The surface this antibody Fv covers on its target, a YgiT-type zinc finger protein from Caldalkalibacillus thermarum, combines a helix rich in acidic side chains with strands that mix charged, polar and hydrophobic ones. All structures and outcomes here are computed, so statements about binding describe a predicted interface that no experiment has tested.

The target sequence is: MFELKANLFFGGSTAELIRQAVQAYKDRVKEEDCPHCGRKMKIDFFEEVIYTNVGDQRVEILVTNIPKHVCHPCERMVENLKLMVAIEEEVDRVIRACLKNREPFPKQIDFLDLIGMGKADLVPTQ

The starting Fv is: VH: QVQLVQSGAEVKKPGASVKVSCETSGYTFTNFGISWVRQAPGHGLEWMGWINPNTGGTNYAQKLQGRVTMTTDTSTSTAYMELRSLRSDDTAVYYCARTLGQRGHIRYWGQGTLVTVSS VL: DIQMTQSPSSVSASVGDRVTITCRASQGVLDRLAWFQHKPGKAPKLLIYAADSLESGVPSRFSGSGSGTDFTLTISSLQPEDFATYYCQQSLSSTQTFGQGTRLEIK

Backbone model:
Amino acid sequence: MFELKANLFFGGSTAELIRQAVQAYKDRVKEEDCPHCGRKMKIDFFEEVIYTNVGDQRVEILVTNIPKHVCHPCERMVENLKLMVAIEEEVDRVIRACLKNREPFPKQIDFLDLIGMGKADLVPTQ
Amino acid sequence: QVQLVQSGAEVKKPGASVKVSCETSGYTFTNFGISWVRQAPGHGLEWMGWINPNTGGTNYAQKLQGRVTMTTDTSTSTAYMELRSLRSDDTAVYYCARTLGQRGHIRYWGQGTLVTVSS
Amino acid sequence: DIQMTQSPSSVSASVGDRVTITCRASQGVLDRLAWFQHKPGKAPKLLIYAADSLESGVPSRFSGSGSGTDFTLTISSLQPEDFATYYCQQSLSSTQTFGQGTRLEIK
Repeated sequence: MFELKANLFFGGSTAELIRQAVQAYKDRVKEEDCPHCGRKMKIDFFEEVIYTNVGDQRVEILVTNIPKHVCHPCERMVENLKLMVAIEEEVDRVIRACLKNREPFPKQIDFLDLIGMGKADLVPTQ
Repeated sequence: QVQLVQSGAEVKKPGASVKVSCETSGYTFTNFGISWVRQAPGHGLEWMGWINPNTGGTNYAQKLQGRVTMTTDTSTSTAYMELRSLRSDDTAVYYCARTLGQRGHIRYWGQGTLVTVSS
Repeated sequence: DIQMTQSPSSVSASVGDRVTITCRASQGVLDRLAWFQHKPGKAPKLLIYAADSLESGVPSRFSGSGSGTDFTLTISSLQPEDFATYYCQQSLSSTQTFGQGTRLEIK
């Protein structure tokens, strides 16, 4: 299937097939129950400061619009640690690209831009 | 089973450097980060910094900026912490610990490495 | 950085006593708080994560509570092996910080 689609649609480029498939993928954030009270949690969007070092300099990047499950009555958040690691690694990747291209580091990065989606795509409205 | 084994105790003079190793086993080294935490005699635990072995990305405690370097060698599944320009108040037990990310729970710890800095 | 302040600095108690240790954050950390036990010559041991979740293998006499800025570790019936120093730690920010510790001494 993979090689057939690559040859049919992308001139044999498997890299382009993968890039296009990832850009086309959209889904909603999975509903989760609060582990404390059992109610359905809401999705709020958070900002996180990600620190990374370039030489002896500490670089701070604000990552905006990170979706997280929150139980407001309990004041609890379900941390998606694997997602946060992926975000940290993407920030590292962006910094390396800026260094390679001799470009200034961004002060902030919008998570929704990184995945090519809007808030309505992740959390359906009523 | 996850195991972190650190290098042996060190005695150093002020102004020297120390490099502590942390050899890991029982898991995929690049899937988790390594935190470094120290405890001076009569003091509490102090977070020193963190490194992602997959990217080489680091985050250091602000008071240690410019004096600490954290590295990894993926071929030996080993993390390193180097502290330079040592002072007597750097005398401490140094721990490595595995964390999933910078915010992950610190569940698995090395046995500790005593570094003594004396004139 | 988020400052973590523990209280009391030390406590002496008898086997069977109920012991309560508090931790205050300089700003809200939601439930991003852990408790550690540390004995001389050993690595720290995770007791409680996410403010009130008991780590696997930790006795049920240990419990945590609180959210936001004010947190509590409770040992419901103190045992001889519980003498140690206890630390809270916040992990909301990527610059993690520990409390200064509370030394628990058994009478």

Numbering runs sequentially along each chain and follows no antibody scheme. Binder residues are marked heavy or light, and unmarked residues belong to the target.

## Mutant 1

What happens with light L30I in CDR-L1 and light S94N in CDR-L3? Predicted binding is weaker, so the starting design remains the current lead.

Light L30 rests against target M77, while light S94 only grazes V49 and Y51. Isoleucine branches closer to the backbone than leucine and may fit the methionine less well, but the mutant has no reliable pose to confirm this.

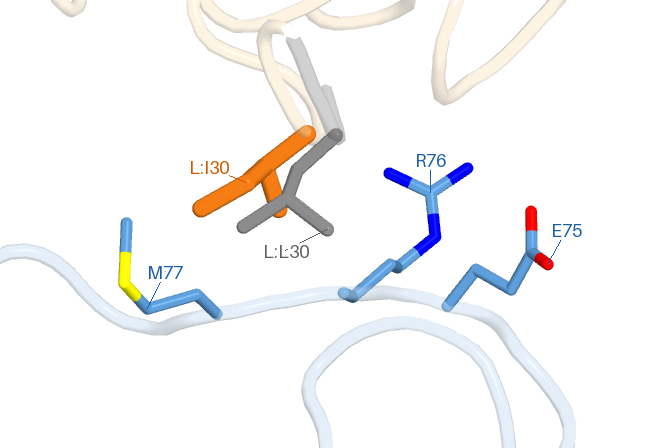
Light L30I is overlaid on the earlier pose near target E75, R76 and M77, with the old side chain gray, the new one orange and target residues blue. Throughout, dashed lines are the polar contacts of just the one model drawn; the text goes by what most predictions agree on, which may be fewer bonds.

## Mutant 2

How does CDR-H3 respond to heavy L100Q and heavy G101N? Predicted binding is greatly reduced, and both are dropped.

Heavy L100 lies against L81 and V85 of the target helix, and heavy G101 brushes V85 and E88. The new contacts are uncertain. A polar amide probably suits that hydrophobic patch poorly, and asparagine may crowd the space beside the glycine.

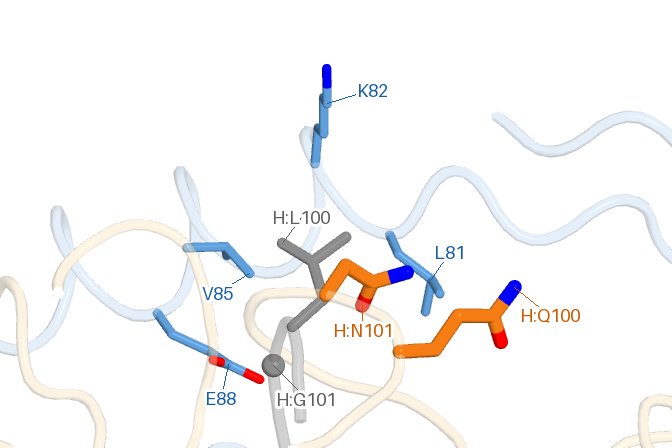
Heavy L100Q and G101N are overlaid on the earlier pose beside target L81, K82, V85 and E88.

## Mutant 3

What about heavy N52H in CDR-H2, with heavy L100V and heavy R103T in CDR-H3? This mutant is inferior by the score.

In the current lead, heavy N52 hydrogen-bonds to E89, heavy L100 covers L81 and V85, and heavy R103 forms salt bridges with E48 and E88. Valine has less reach and threonine no charge, so several contacts could suffer, although the mutant cannot be placed with confidence.

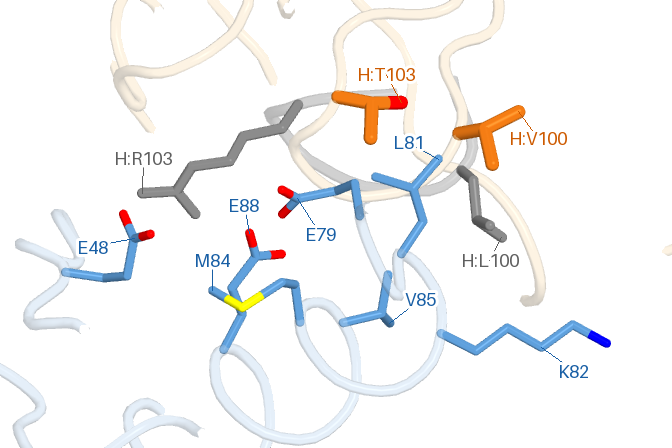
Heavy R103T and L100V appear on the earlier pose among target E48, L81, V85 and E88.

## Mutant 4

What follows from light L30F together with light A51V in CDR-L2? Predicted binding is improved, and this becomes the current lead.

Light F30 keeps the leucine's contact with M77 and also reaches F46. Light V51 leans on R76, where alanine had no steady contact. The added nonpolar surface seems to outweigh a lost salt bridge between light D31 and R76, though neither substitution can be credited alone.

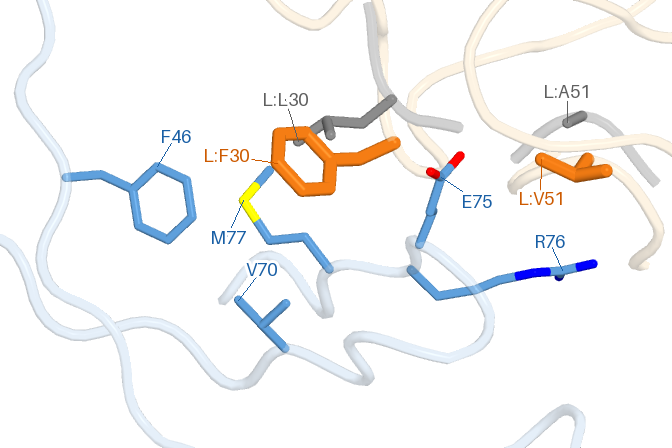
Light L30F and A51V are shown with target F46, V70, R76 and M77.

## Mutant 5

How do heavy N52Q and light D31L fare? The pair is predicted to be very damaging and is set aside.

Heavy N52 hydrogen-bonds to E89, and light D31 sits against R76 and M77. No dependable pose emerges for the mutant. Glutamine's extra carbon may misplace the amide, while leucine brings bulk and removes a negative charge beside the target arginine.

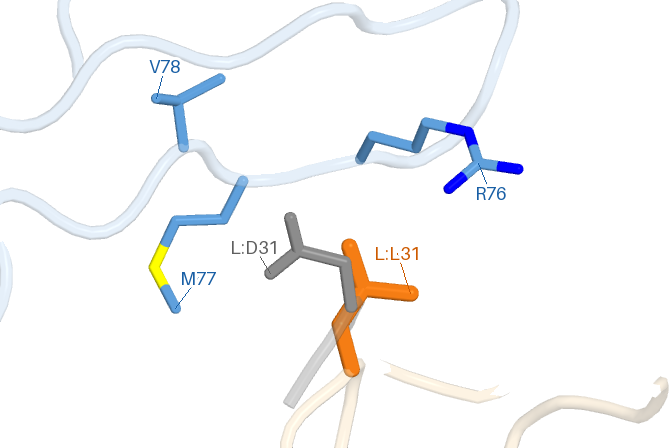
Light D31L is shown beside target R76, M77 and V78.

## Mutant 6

What is the effect of heavy W50F, heavy T58Y and heavy R103H? They are predicted to diminish binding sharply.

In CDR-H2, heavy W50 skims E88 and heavy T58 hydrogen-bonds to N53 through both backbone and side chain. Heavy R103 pairs with E48 and E88. The new arrangement is unresolved, but tyrosine is probably too long to mimic threonine, and a mostly neutral histidine would replace arginine poorly.

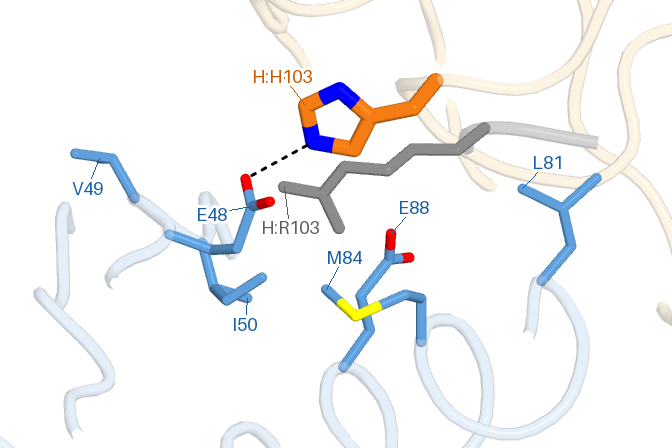
Heavy R103H is shown with target E48, L81, M84 and E88.

## Mutant 7

Where do heavy T55R and heavy G57N in CDR-H2, plus light S94T, take the design? Predicted binding is stronger, and all three join the current lead.

Heavy T55 touches E89 and hydrogen-bonds to D92 and, by a backbone bond, R96. Its arginine replacement forms a salt bridge with D92 and lies along E89 and R93, despite the like charge of R93. Heavy N57 settles against D92, which glycine hardly reaches, while light T94 remains peripheral.

Elsewhere, heavy N54 gains packing against E89 and heavy Q102 a hydrogen bond to E88. In exchange, heavy L100 leaves V85, and heavy R103 loses its bridge to E88 and nears the positive K68. A better match to the acidic helix plausibly explains the net gain.

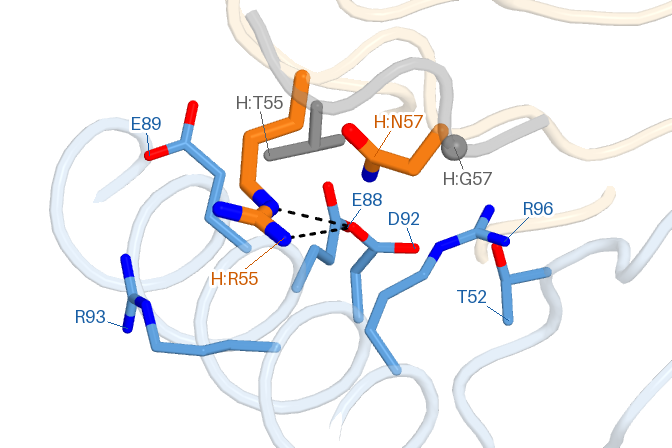
Heavy T55R and G57N are shown with target E89, D92, R93 and R96.

## Mutant 8

What if the reversion heavy R55T comes with heavy Q102K? The result is far inferior by the score.

The substitutions remove the side chains that form a salt bridge with D92 and a hydrogen bond with E88. Lysine might seem a natural partner for that glutamate, but the prediction offers no trustworthy pose showing such a pair. Either change could be responsible.

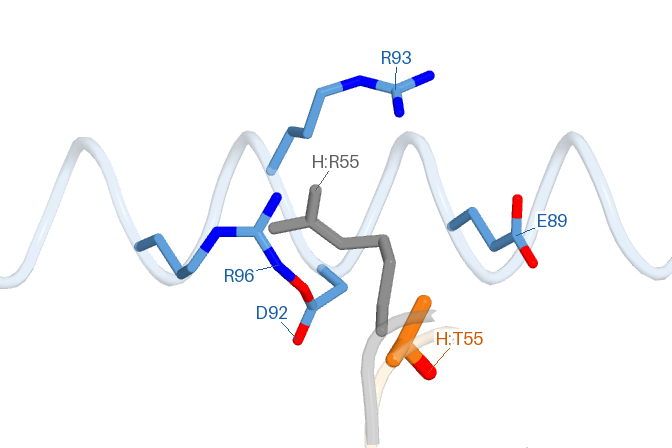
Heavy R55T is shown near target E89, D92, R93 and R96.

## Mutant 9

How does the Fv take heavy Q102R, light F30Y and light D31I? Predicted binding is much weaker, and the current lead stands.

Heavy Q102 bonds to E88, light F30 nestles among F46, E75 and M77, and light D31 touches R76. With the mutant's placement uncertain, one can only suspect that the tyrosine hydroxyl or branched isoleucine crowds CDR-L1, or that arginine cannot reproduce the glutamine's bond.

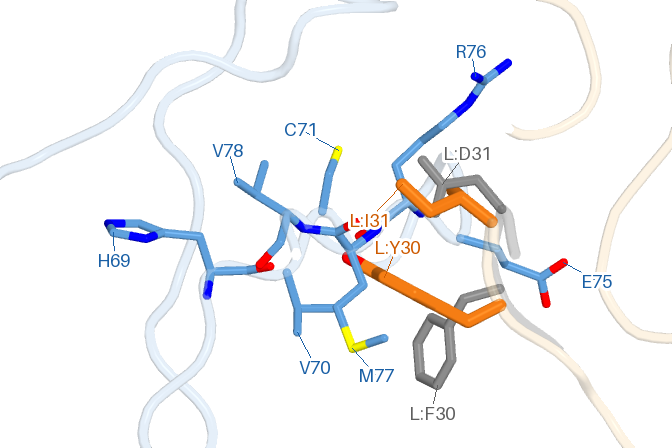
Light F30Y and D31I are overlaid on the earlier pose near target V70, E75, R76 and M77.

## Mutant 10

What comes of heavy N57D, heavy R103F and light F30E? Together they are predicted to be severely damaging.

The mutant's contacts cannot be assigned, but the old ones suggest a charge mismatch. Heavy N57 touches D92 and light F30 touches E75 as well as F46 and M77, so both new acids would face target acids. Phenylalanine also cannot keep the salt bridges that heavy R103 now makes with E48 and E79.

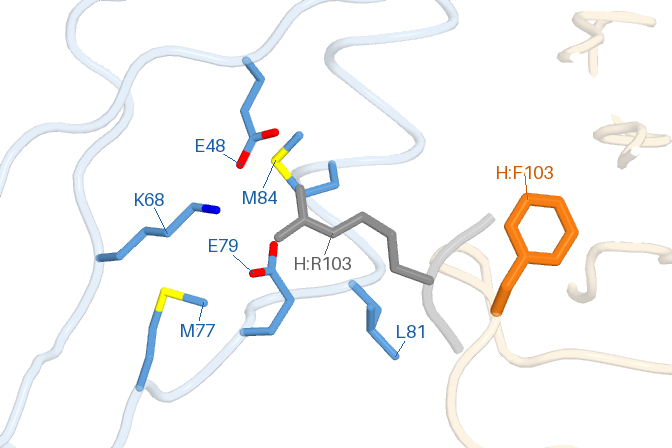
Heavy R103F appears on the earlier pose beside target E48, K68 and E79.

## Mutant 11

What do heavy L100S and light L92D, in the two CDR3 loops, do? They are predicted to diminish binding greatly.

Heavy L100 meets L81, and light L92 lightly brushes M77. Both substitutions put a small polar group opposite a hydrophobic partner. Lost nonpolar contact is a reasonable explanation, though there is no firm pose to check it against.

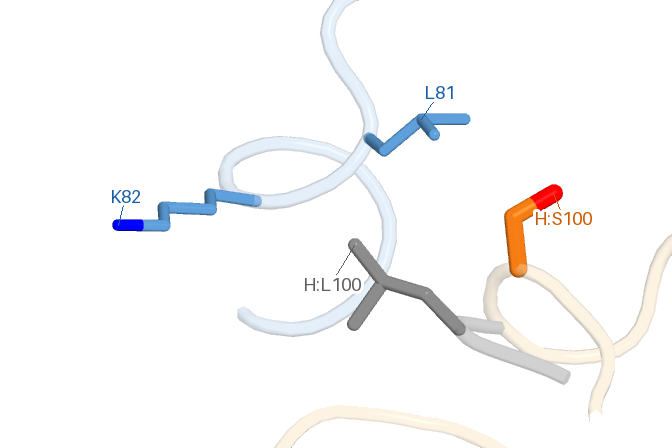
Heavy L100S is shown beside target L81 and K82.

## Mutant 12

How does heavy R55T combine with light F30E and light R32H? Predicted binding is far weaker.

In the current lead, heavy R55 pairs with D92, light F30 covers F46, E75 and M77, and light R32 lies along M77 and E79. Where the replacements sit is unclear. Removing two positive charges and adding a negative one probably suits this acidic surface badly.

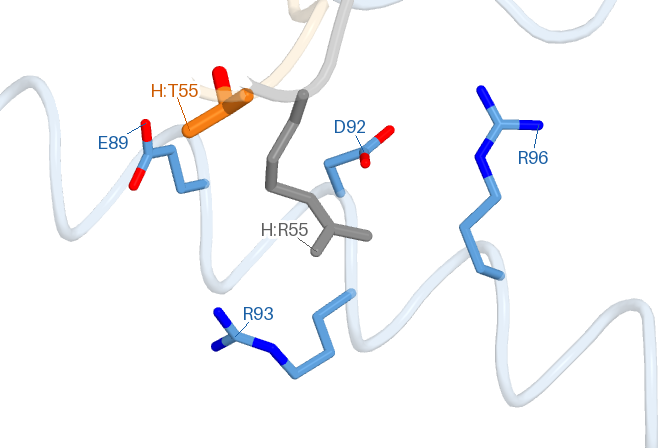
Heavy R55T is overlaid on the earlier pose near target E89, D92, R93 and R96.

## Mutant 13

And what about heavy R55T with heavy Q102S and light F30G? This mutant is markedly inferior by the score.

The Fv adopts a different pose. Heavy T55 hydrogen-bonds to E47 and touches V49 and L62, heavy S102 bonds to the backbone of F45, and light G30 only grazes V123 and P124. These contacts apparently fail to make up for the old ones with D92, E88 and the M77 patch, so new hydrogen bonds alone need not signal progress.

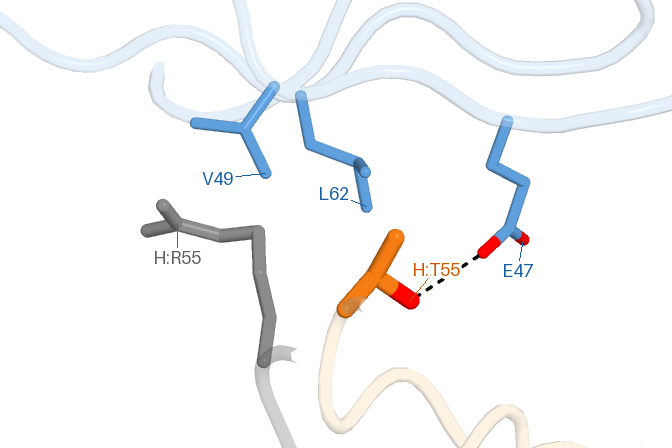
Heavy R55T is shown near target E47, V49 and L62, with the old binder laid onto the new pose.

## Mutant 14

What results from heavy R55Y, heavy L100E and heavy R103Y? Predicted binding is steeply reduced.

The two arginines form salt bridges with D92, E48 and E79, which tyrosines cannot do. Glutamate would also put a charge where heavy L100 meets L81. Any of these could matter, and the mutant yields no convincing pose to separate them.

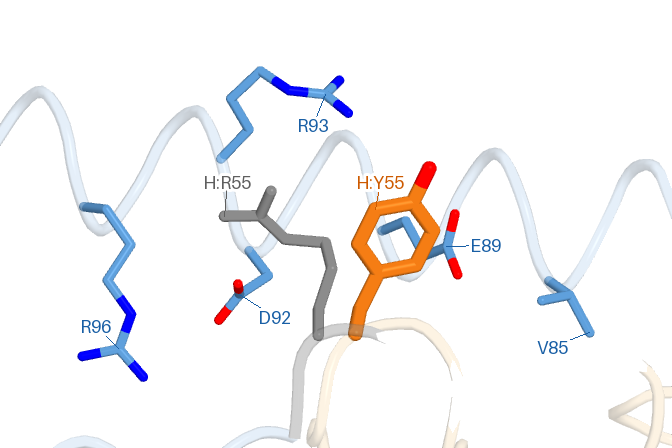
Heavy R55Y appears on the earlier pose among target V85, E89, D92, R93 and R96.

## Mutant 15

How do the aromatic substitutions heavy N54F, heavy R103F and light F30Y perform? The set is predicted to be highly damaging, and none is kept.

Phenylalanines cannot supply the hydrogen bond from heavy N54 to E89 or the bridges from heavy R103 to E48 and E79. Light Y30 would add a hydroxyl near F46 and M77. The new geometry is uncertain, but leaving target acids without partners is a likely cost.

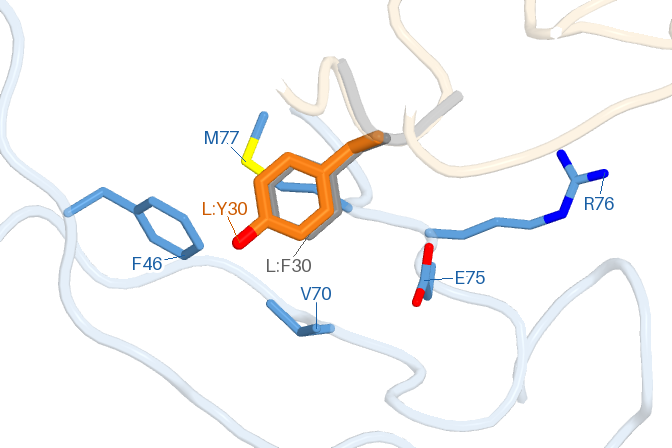
Light F30Y is shown with target F46, V70, R76 and M77.

## Mutant 16

What happens with light D31G in CDR-L1 and light A50D in CDR-L2? The pair is predicted to boost binding and is carried into the current lead.

Light D31 rests on R76, whereas glycine only skims E75 and R76. Light D50 makes the same backbone hydrogen bond to R76 as alanine, so the direct contacts explain little.

The neighbours change more. Light F30 leaves E75 and gains a backbone-to-backbone hydrogen bond with M77, light V51 regains contact with R76, and light D52 bonds to H36. Glycine may let the loop settle closer, while the new aspartate keeps negative charge near R76.

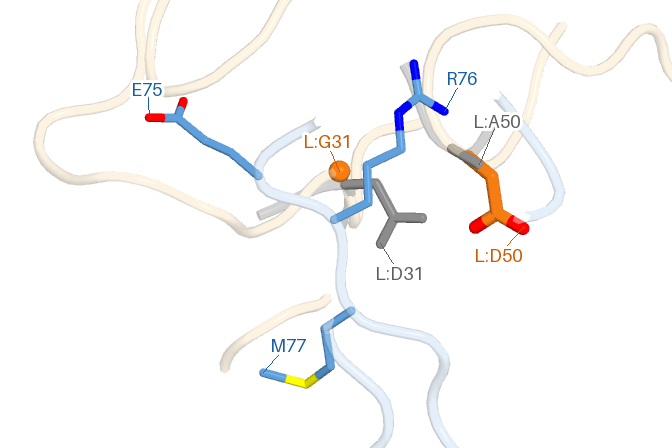
Light D31G and A50D are shown with target E75, R76 and M77.

## What the predictions favor

Mutant 16 is the best design overall, far superior to the start by the score, with an interface predicted at moderate confidence. It carries heavy T55R and G57N, and light L30F, D31G, A50D, A51V and S94T.

Its sequence is: VH: QVQLVQSGAEVKKPGASVKVSCETSGYTFTNFGISWVRQAPGHGLEWMGWINPNRGNTNYAQKLQGRVTMTTDTSTSTAYMELRSLRSDDTAVYYCARTLGQRGHIRYWGQGTLVTVSS VL: DIQMTQSPSSVSASVGDRVTITCRASQGVFGRLAWFQHKPGKAPKLLIYDVDSLESGVPSRFSGSGSGTDFTLTISSLQPEDFATYYCQQSLSTTQTFGQGTRLEIK

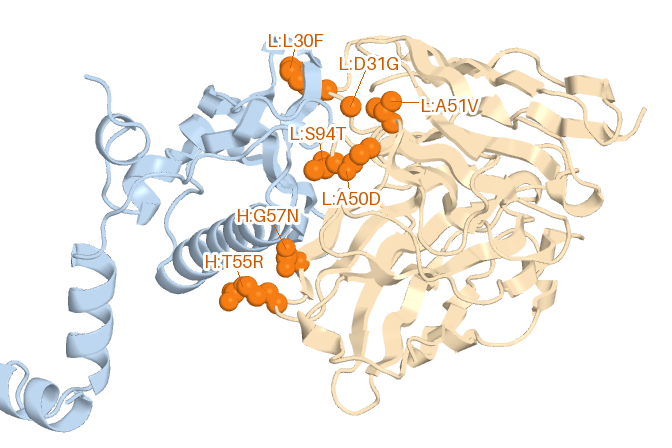
The final complex shows the target in pale blue and the binder in pale orange, with side chains that differ from the start as orange spheres.

Facing the target's acids, the predictions favor arginines and amides: heavy R55 and heavy N57 at D92, heavy R103 between E48 and E79, heavy N52 and heavy N54 at E89, and heavy Q102 at E88. Along the strand, heavy T58 hydrogen-bonds to N53 and heavy N59 rests on Y51.

The hydrophobic patches favor nonpolar partners, with heavy L100 on L81, light F30 against V70 and M77, and light L92 also on M77. Around R76, the preferred combination is a small light G31, a nonpolar light V51 and the acidic light D50 and D52, the latter forming a salt bridge.

The predictions disfavor mutants that remove those arginines, add acids opposite target acids, make the hydrophobic contacts polar or enlarge the hydrogen-bonding amides. Positive charge alone does not appear sufficient, since lysine and arginine at heavy position 102 both occur in mutants with much weaker predicted binding. Because every mutant changes several residues, these preferences are inferences from combinations.